The target is an acyl carrier protein from Streptosporangiaceae: MSSEARADQDVRARIRSIILQVAPNPEGVRASETRLIEDLGYHSLALLELGFTMEDEFDLPPLDQAQVQHITTVEEVEDLVLDLLRASAEG

The starting binder is a nanobody, numbered sequentially along its chain: EVQLVESGGGLVQPGGSLRLSCAASGFTFGDHADAWFRQAPGKEREGVSGIDSEVSSTYYADSVKGRFTISSDNAKNTVYLQMNSLRPEDTAVYYCARLVISEPPDDGSKIEWYWGKGTLVTVSS

This is the structural model for those sequences.
């Protein structure tokens, strides 16, 4: 496993931890493809709170609808945050 | 066509009060949360307060707790932010936002996020 792949896994673990901390039903976690709403019980206010927490924790730029409208799973949140962190570091 | 329209901004002295309104139109019924964000000159947008449509749960940033109150009037499809004890650091453009969970038939739940155009609040002597 490369140093870059290990760093990504460490960031993903931190993101997952935050998602479970904010989740109304963290016991709904699954081995794969855990869904934010259907499995973890996220409702609209919890999703709002998750967005605030992620922006603050990772110093992300403001998100817009195009960036978030297709996100339904924990892994998709991880992918989005990693993409944003990479864009920030390069630019 | 969906719209969020803010109003109630203006110039106010420190210690004063303002009430912001956000009128929503064109939305279908469903679970949603409404929020106020603000962006001060030269700073990133930050969350101020939020309210859930069904359970009346509220959220406040620490910087505004005890001074700001979010509320909603479902009959008018309008969300309010009562801002008391205003300080110069509250000066910002305030944005209304609505987060909607929709459930298209052939996909799972989908997150939709809508913004208003903002209303300017200036707190200055």
């Amino acid at each position: 496993m490369s140093s870059e792949a290990r760093a990504d896994q460490d960031v993903r673990a931190r993101i997952r931890s935050i998602i479970l901390q904010v989740a109304p039903n963290p016991e709904g976690v699954r081995a794969s493809e855990t869904r934010l709403i259907e499995d973890l019980g996220y409702h609209s206010l919890a999703l709002l709170e998750l967005g605030f927490t992620m922006e603050d924790e990772f110093d992300l730029p403001p998100l817009d609808q195009a960036q978030v409208q297709h996100i339904t799973t924990v892994e998709e949140v991880e992918d989005l945050v990693l993409d944003l962190l990479r864009a920030s570091a390069e630019g | 066509e969906v719209q969020l329209v803010e109003s109630g901004g203006g110039l106010v002295q420190p210690g004063g009060s303002l009430r912001l309104s956000c009128a929503a139109s064109g939305f279908t019924f469903g679970d949603h949360a409404d929020a106020w964000f603000r962006q001060a000159p030269g700073k990133e947008r930050e969350g101020v307060s939020g309210i859930d449509s069904e359970v009346s749960s509220t959220y406040y940033a620490d910087s505004v707790k005890g001074r700001f109150t979010i509320s909603s009037d479902n009959a008018k499809n309008t969300v309010y932010l009562q801002m008391n004890s205003l300080r110069p650091e509250d000066t910002a453009v305030y944005y209304c936002a609505r987060l909607v969970i929709s459930e298209p038939p052939d996909d799972g739940s989908k997150i939709e996020w809508y913004w208003g155009k903002g209303t300017l609040v200036t707190v200055s002597s």

All structures and outcomes described here are computed predictions, and none has been measured.

The first mutant carries L99P in the binder's CDR3, where the leucine rests against target residues S44, L47 and L48. Compared with the starting design, L99P is predicted to reduce affinity for the target. The mutant has no reliable bound model, but proline probably gives up the leucine's hydrophobic reach while constraining the backbone. The starting design remains the parent, the best design so far, on which each mutation is made.

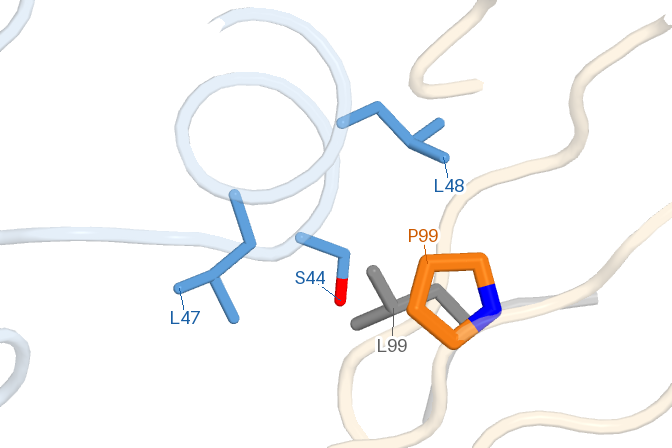
L99P beside target S44, L47 and L48, with the old side chain in gray, the new one in orange and target residues in blue. Only one of the repeated predictions is pictured each time, with dashes for its possible hydrogen bonds; some don't hold up in repeat predictions, and the text doesn't count them.

Y114F removes the hydroxyl from a CDR3 tyrosine that makes no consistent contact with the target. Introduced into the binder, it leaves the predicted affinity about the same. The phenylalanine does not engage the target either, so the hydroxyl appears to matter little to the interface. The parent keeps Y114.

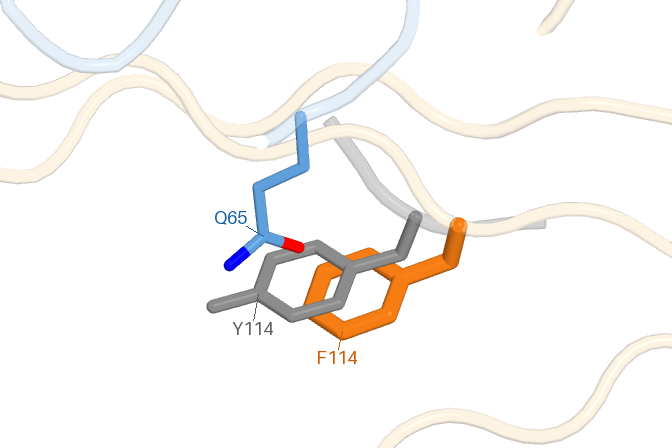
Y114F, shown with target Q65.

A33S adds a hydroxyl to a CDR1 alanine that lies against target S44 and L45. The binder with A33S is predicted to outbind the parent. The serine hydrogen bonds to target S44 through both backbone and side chain, bonds to the backbone of L45, and reaches L48. Binder D31 also gains packing and a hydrogen bond at target S44, while binder A35 now meets target F52. A small polar group seems to anchor CDR1 to this helical stretch, and the mutant becomes the parent.

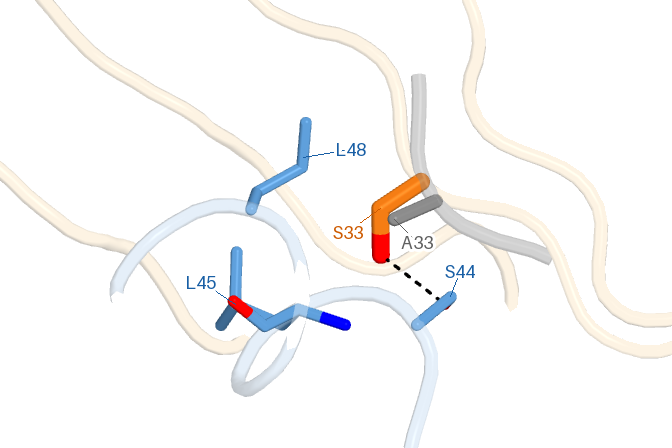
A33S, shown with target S44, L45 and L48.

I111L moves the branch point of a CDR3 side chain that touches target L47. The predicted effect on binding is a loss, and the mutation is dropped. No dependable pose is available to explain it. Since the two residues are alike in size and hydrophobicity, the likely difference is shape, or the way isoleucine's beta branch steadies the loop.

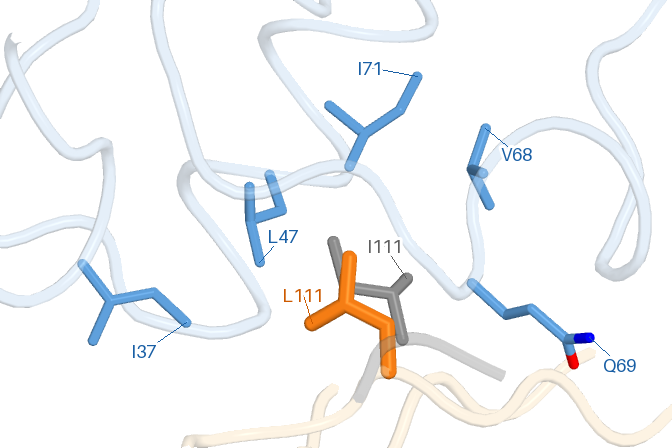
I111L, shown with target I37, L47, V68, Q69 and I71.

I101F puts an aromatic ring in place of the CDR3 isoleucine nestled among target I37, H43, S44 and L47. Relative to the parent, it is predicted to reduce affinity sharply. The mutant cannot be placed on the target with confidence. A rigid ring may simply be too large for the space these residues enclose, and I101 stays.

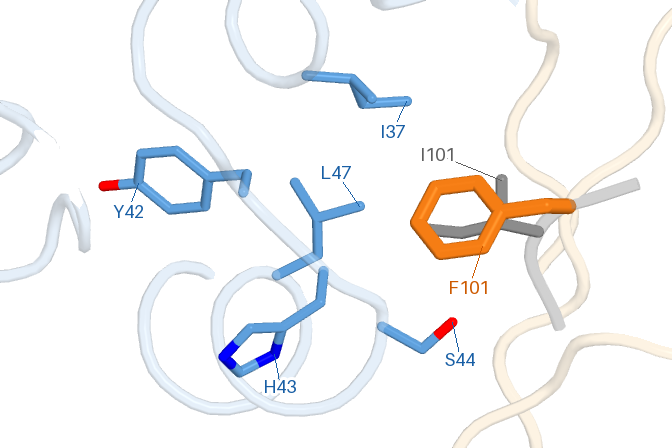
I101F, shown with target I37, Y42, H43, S44 and L47.

I111E brings a negative charge to the binder position that leans on target L47. In the parent background, it gives a predicted affinity that is severely compromised. The bound arrangement is uncertain, but a carboxylate against a leucine would presumably shed water without finding a polar partner in return. The isoleucine is retained.

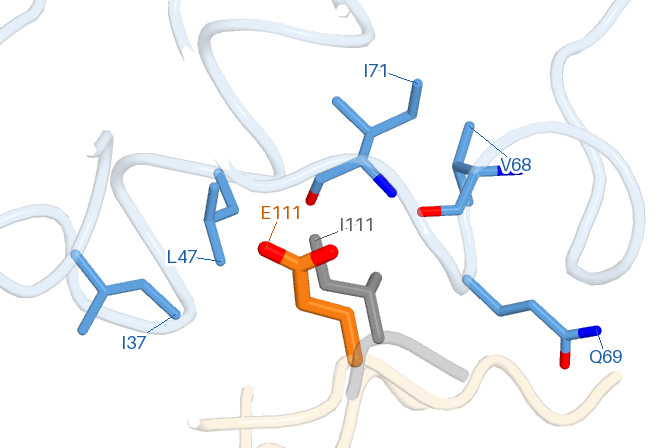
I111E, shown with target I37, L47, V68, Q69 and I71.

D31Y replaces a CDR1 aspartate that sits against target S44 and hydrogen bonds to both its backbone and its side chain. The binder with D31Y is expected to underperform the parent. The tyrosine only grazes S44, and neighbouring binder H32 loses its backbone hydrogen bond to that residue. The compact carboxylate probably organizes a polar network that a bulky ring cannot sustain, so D31 stays.

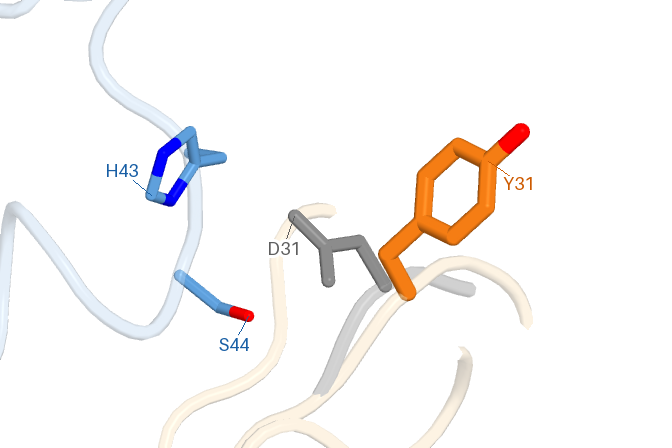
D31Y, shown with target H43 and S44.

Y59M exchanges a CDR2 tyrosine, which lies on target E49 and F52, for a flexible nonpolar chain. The computed verdict on binding is a gain. Methionine keeps both contacts and adds target L45, suggesting that it follows the helix surface more closely than the flat ring does. Y59M is carried forward with A33S.

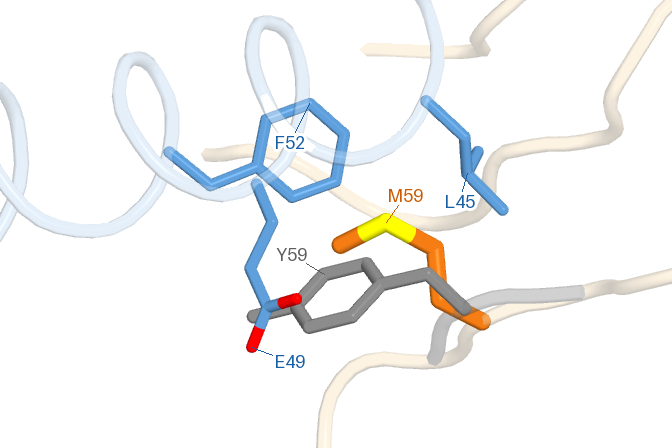
Y59M, shown with target L45, E49 and F52.

L99V shortens the CDR3 leucine that covers target S44, L47 and L48. Compared with the new parent, it is predicted to preserve affinity. Valine reaches the same target residues, so a smaller branched hydrophobe appears sufficient here. With no clear advantage, it is not adopted.

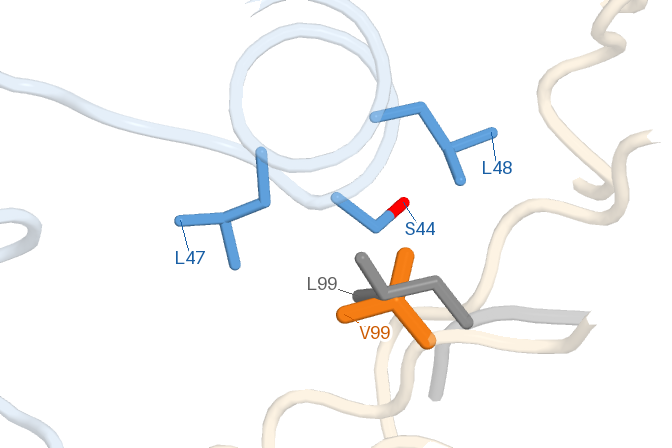
L99V, shown with target S44, L47 and L48.

I101S substitutes a small polar residue for the binder isoleucine in contact with target I37, H43, S44 and L47. Introduced into the parent, it gives a weaker modelled affinity. The serine remains near all of these residues but makes only glancing contact. The likely cost is an underfilled site, with the hydroxyl offering nothing to replace the nonpolar packing. The mutation is set aside.

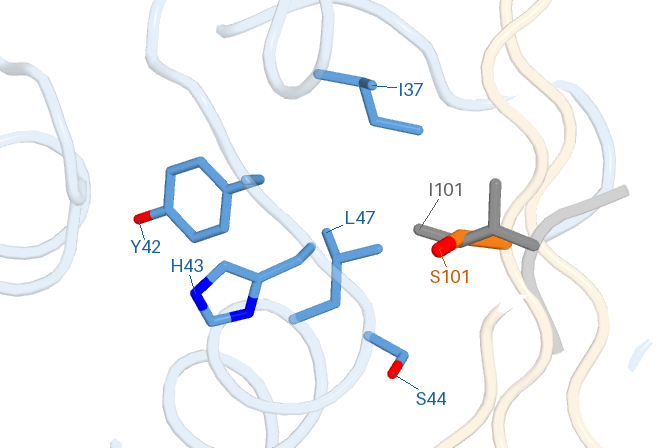
I101S, shown with target I37, Y42, H43, S44 and L47.

I101K replaces the same isoleucine, amid target I37, H43, S44 and L47, with a long, positively charged side chain. The binder with I101K is predicted to fall far short of the parent, and it yields no trustworthy pose. Both length and buried charge may contribute. Taken with phenylalanine and serine, lysine suggests that crowding this site costs more than leaving it partly empty. I101 is kept.

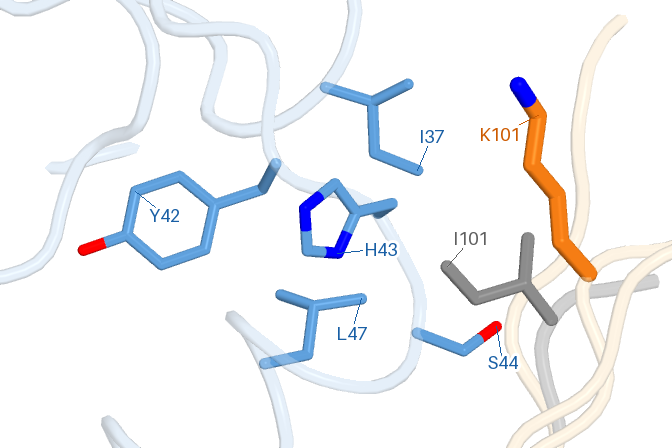
I101K, shown with target I37, Y42, H43, S44 and L47.

L99M puts an unbranched chain where the binder's leucine meets target S44, L47 and L48. The prediction for binding is a loss, so L99 stays. Methionine touches the same residues, and the contacts therefore do not explain the result. One possibility is that its more flexible chain costs more to hold in place than leucine or valine.

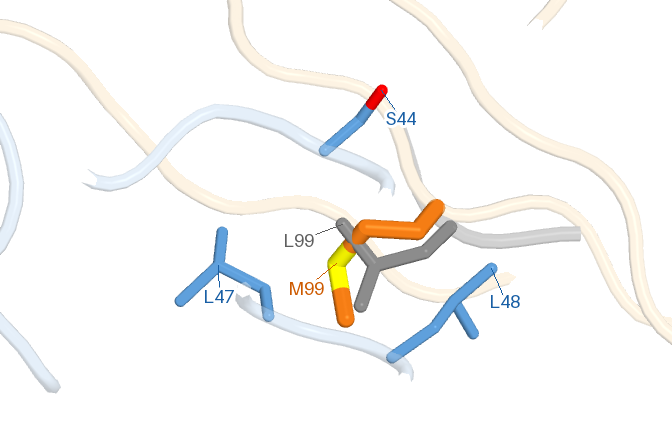
L99M, shown with target S44, L47 and L48.

L99I swaps that leucine, against target S44, L47 and L48, for its beta-branched isomer. Set against the parent, it is predicted to maintain affinity. The contacts are unchanged, as is the parent. Leucine, valine and isoleucine perform alike while methionine and proline trail, which points to a preference for a branched aliphatic side chain with some latitude in size.

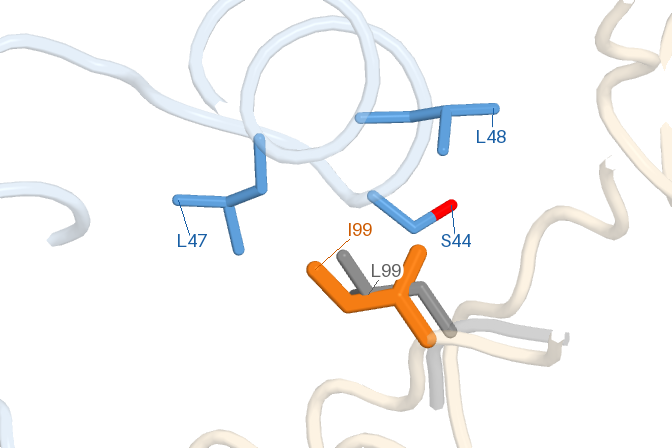
L99I, shown with target S44, L47 and L48.

S33E places a longer, acidic residue at the CDR1 serine that hydrogen bonds to target S44 and L45 and touches L48. In the binder, it gives a computed affinity that is conserved, although the pose shifts. The glutamate lies against target H43 and bonds to the backbone of S44. Binder D31 and H32 lose their hydrogen bonds to target S44, while the backbone of binder D34 gains one. Binder F37 reaches target L48, and binder E44 comes close to the like-charged target D56. Gains and losses seem to cancel, and the parent keeps S33.

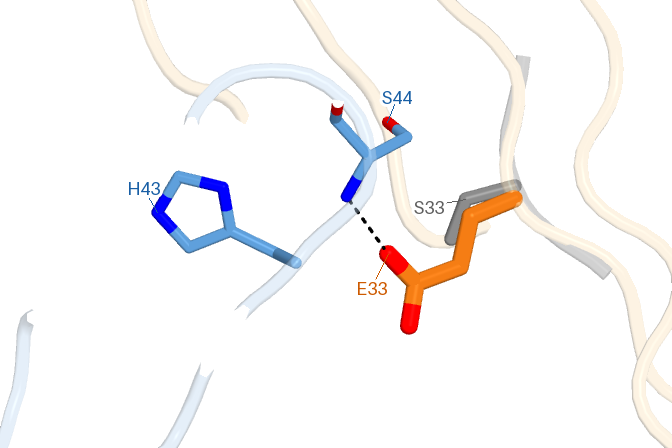
S33E, shown with target H43 and S44, with the old binder overlaid on the new pose.

W113L trims a CDR3 tryptophan that contacts target L48 and V68 and hydrogen bonds through its backbone to target Q65. The binder with W113L is modelled to bind more tightly than the parent. Leucine keeps the backbone bond but settles against target L63 and D64 instead, and binder S33 loses its contact with target L48. The smaller side chain may let this part of CDR3 fit the target loop more comfortably. W113L joins A33S and Y59M in the parent.

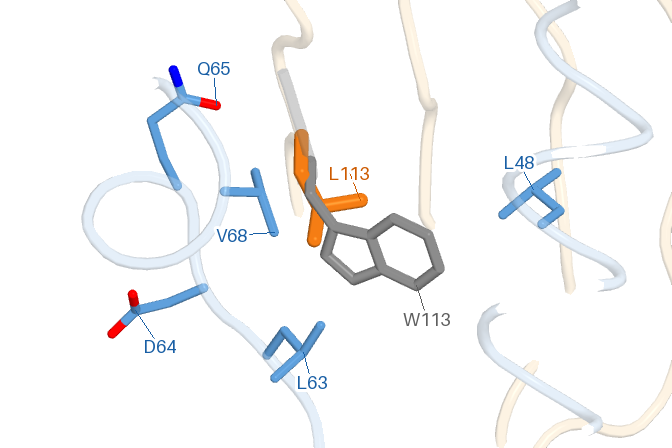
W113L, shown with target L48, L63, D64, Q65 and V68.

I111P introduces proline at the CDR3 isoleucine, which in this parent touches both target L47 and V68. The predicted result for binding is a large loss. Proline retains V68 but gives up L47. Binder S109 also loses a hydrogen bond to target E38, and binder D31 no longer packs against target S44. These wider changes suggest that proline distorts the loop as well as removing a hydrophobic contact. The mutation is dropped.

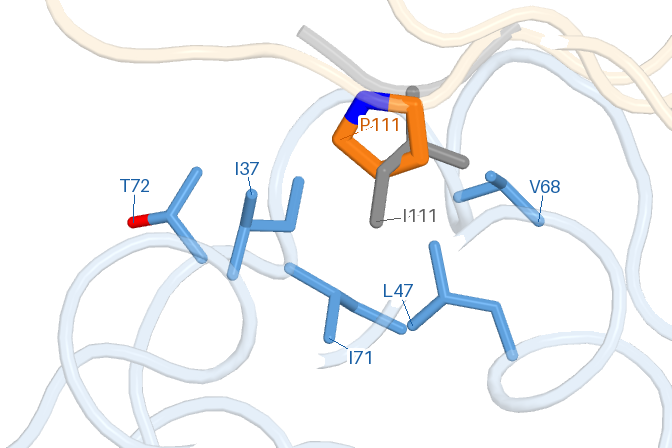
I111P, shown with target I37, L47, V68, I71 and T72.

E112S removes the charge from a CDR3 position that only brushes target Q65. Compared with the parent, it is expected to preserve affinity. Serine makes an equally marginal contact, so the carboxylate probably contributes little to the interface. The parent keeps E112.

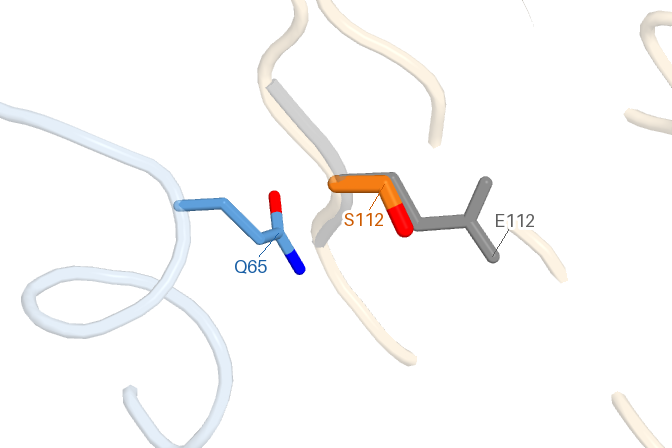
E112S, shown with target Q65.

G108L adds a bulky nonpolar side chain to a CDR3 glycine in faint contact with target E38. Introduced into the binder, it gives a predicted affinity that is essentially unchanged. The leucine finds no lasting partner on the target and presumably faces solvent. It is not carried forward.

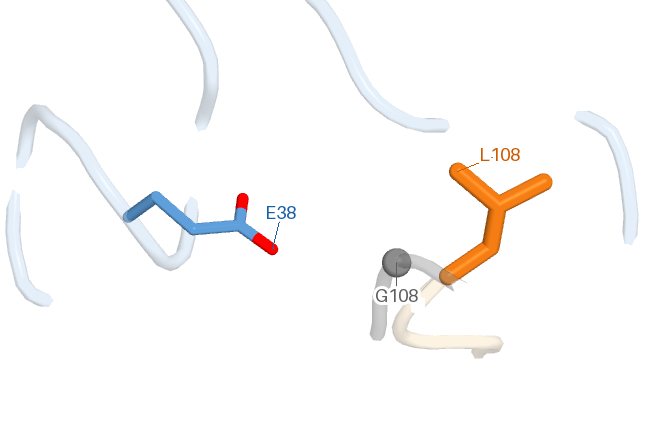
G108L, shown with target E38.

H32S replaces a CDR1 histidine whose backbone hydrogen bonds to target S44. The binder with H32S is predicted to match the parent. Serine makes the same bond, probably because a main-chain interaction has little need of the imidazole ring. The parent keeps H32.

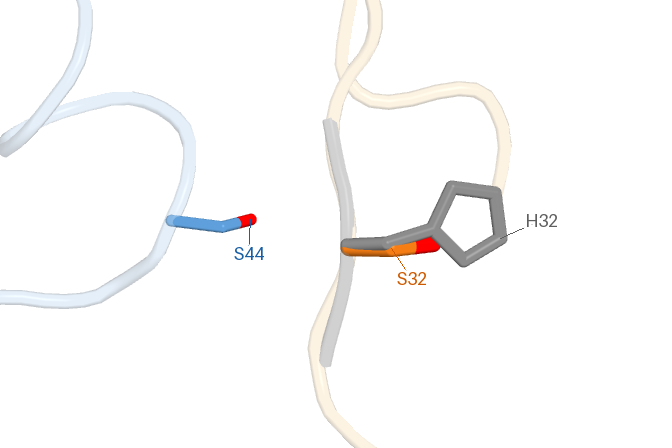
H32S, shown with target S44.

The best design overall combines A33S, Y59M and W113L. Its interface is modelled with confidence, and it is predicted to bind far better than the starting nanobody.

Its sequence is: EVQLVESGGGLVQPGGSLRLSCAASGFTFGDHSDAWFRQAPGKEREGVSGIDSEVSSTMYADSVKGRFTISSDNAKNTVYLQMNSLRPEDTAVYYCARLVISEPPDDGSKIELYWGKGTLVTVSS

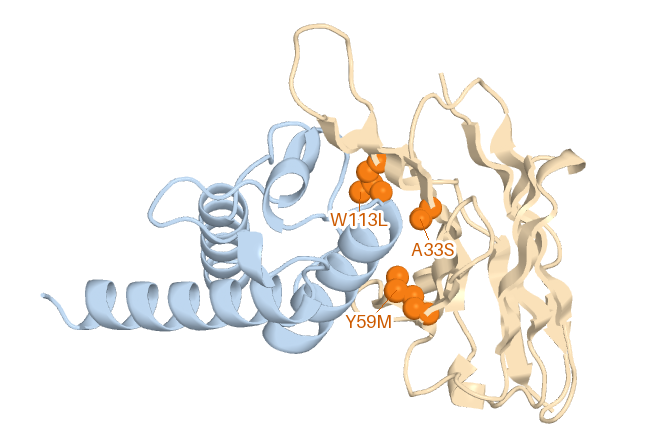
The whole final complex, with the target in pale blue, the binder in pale orange and the side chains that differ from the start as orange spheres.

Against this target, the predictions favor a binder that hydrogen bonds around target S44 and covers the neighbouring hydrophobic surface with well-fitted aliphatic side chains. CDR1 supplies the polar part. Aspartate is preferred to tyrosine at binder position 31, serine is preferred to alanine at 33, and position 32 contributes through its backbone. Glutamate at 33 does about as well as serine, but in a shifted pose.

CDR3 supplies the most demanding packing, around target L47. Binder positions 101 and 111 favor isoleucine over every replacement tried, including leucine at 111, while position 99 accepts leucine, valine or isoleucine. On the flanks, nonaromatic hydrophobes are favored over the original rings: methionine at binder 59, which in the final model spans target L45, L48, E49 and F52, and leucine at binder 113, against target L63 and D64.

Other contacts support the final model but are untested by mutation. Binder A35 and F37 meet target F52, binder D52 meets target L45, and binder S109 hydrogen bonds to target E38. The binder's framework residues E44, R45 and W115 line the target loop from P61 to L63.

The predictions argue against charge or proline at binder position 111, against large, charged or small polar residues at 101, and against proline or methionine at 99. The mutations tried at binder positions 32, 108, 112 and 114 make little predicted difference, so these appear to be the safer places to vary the sequence.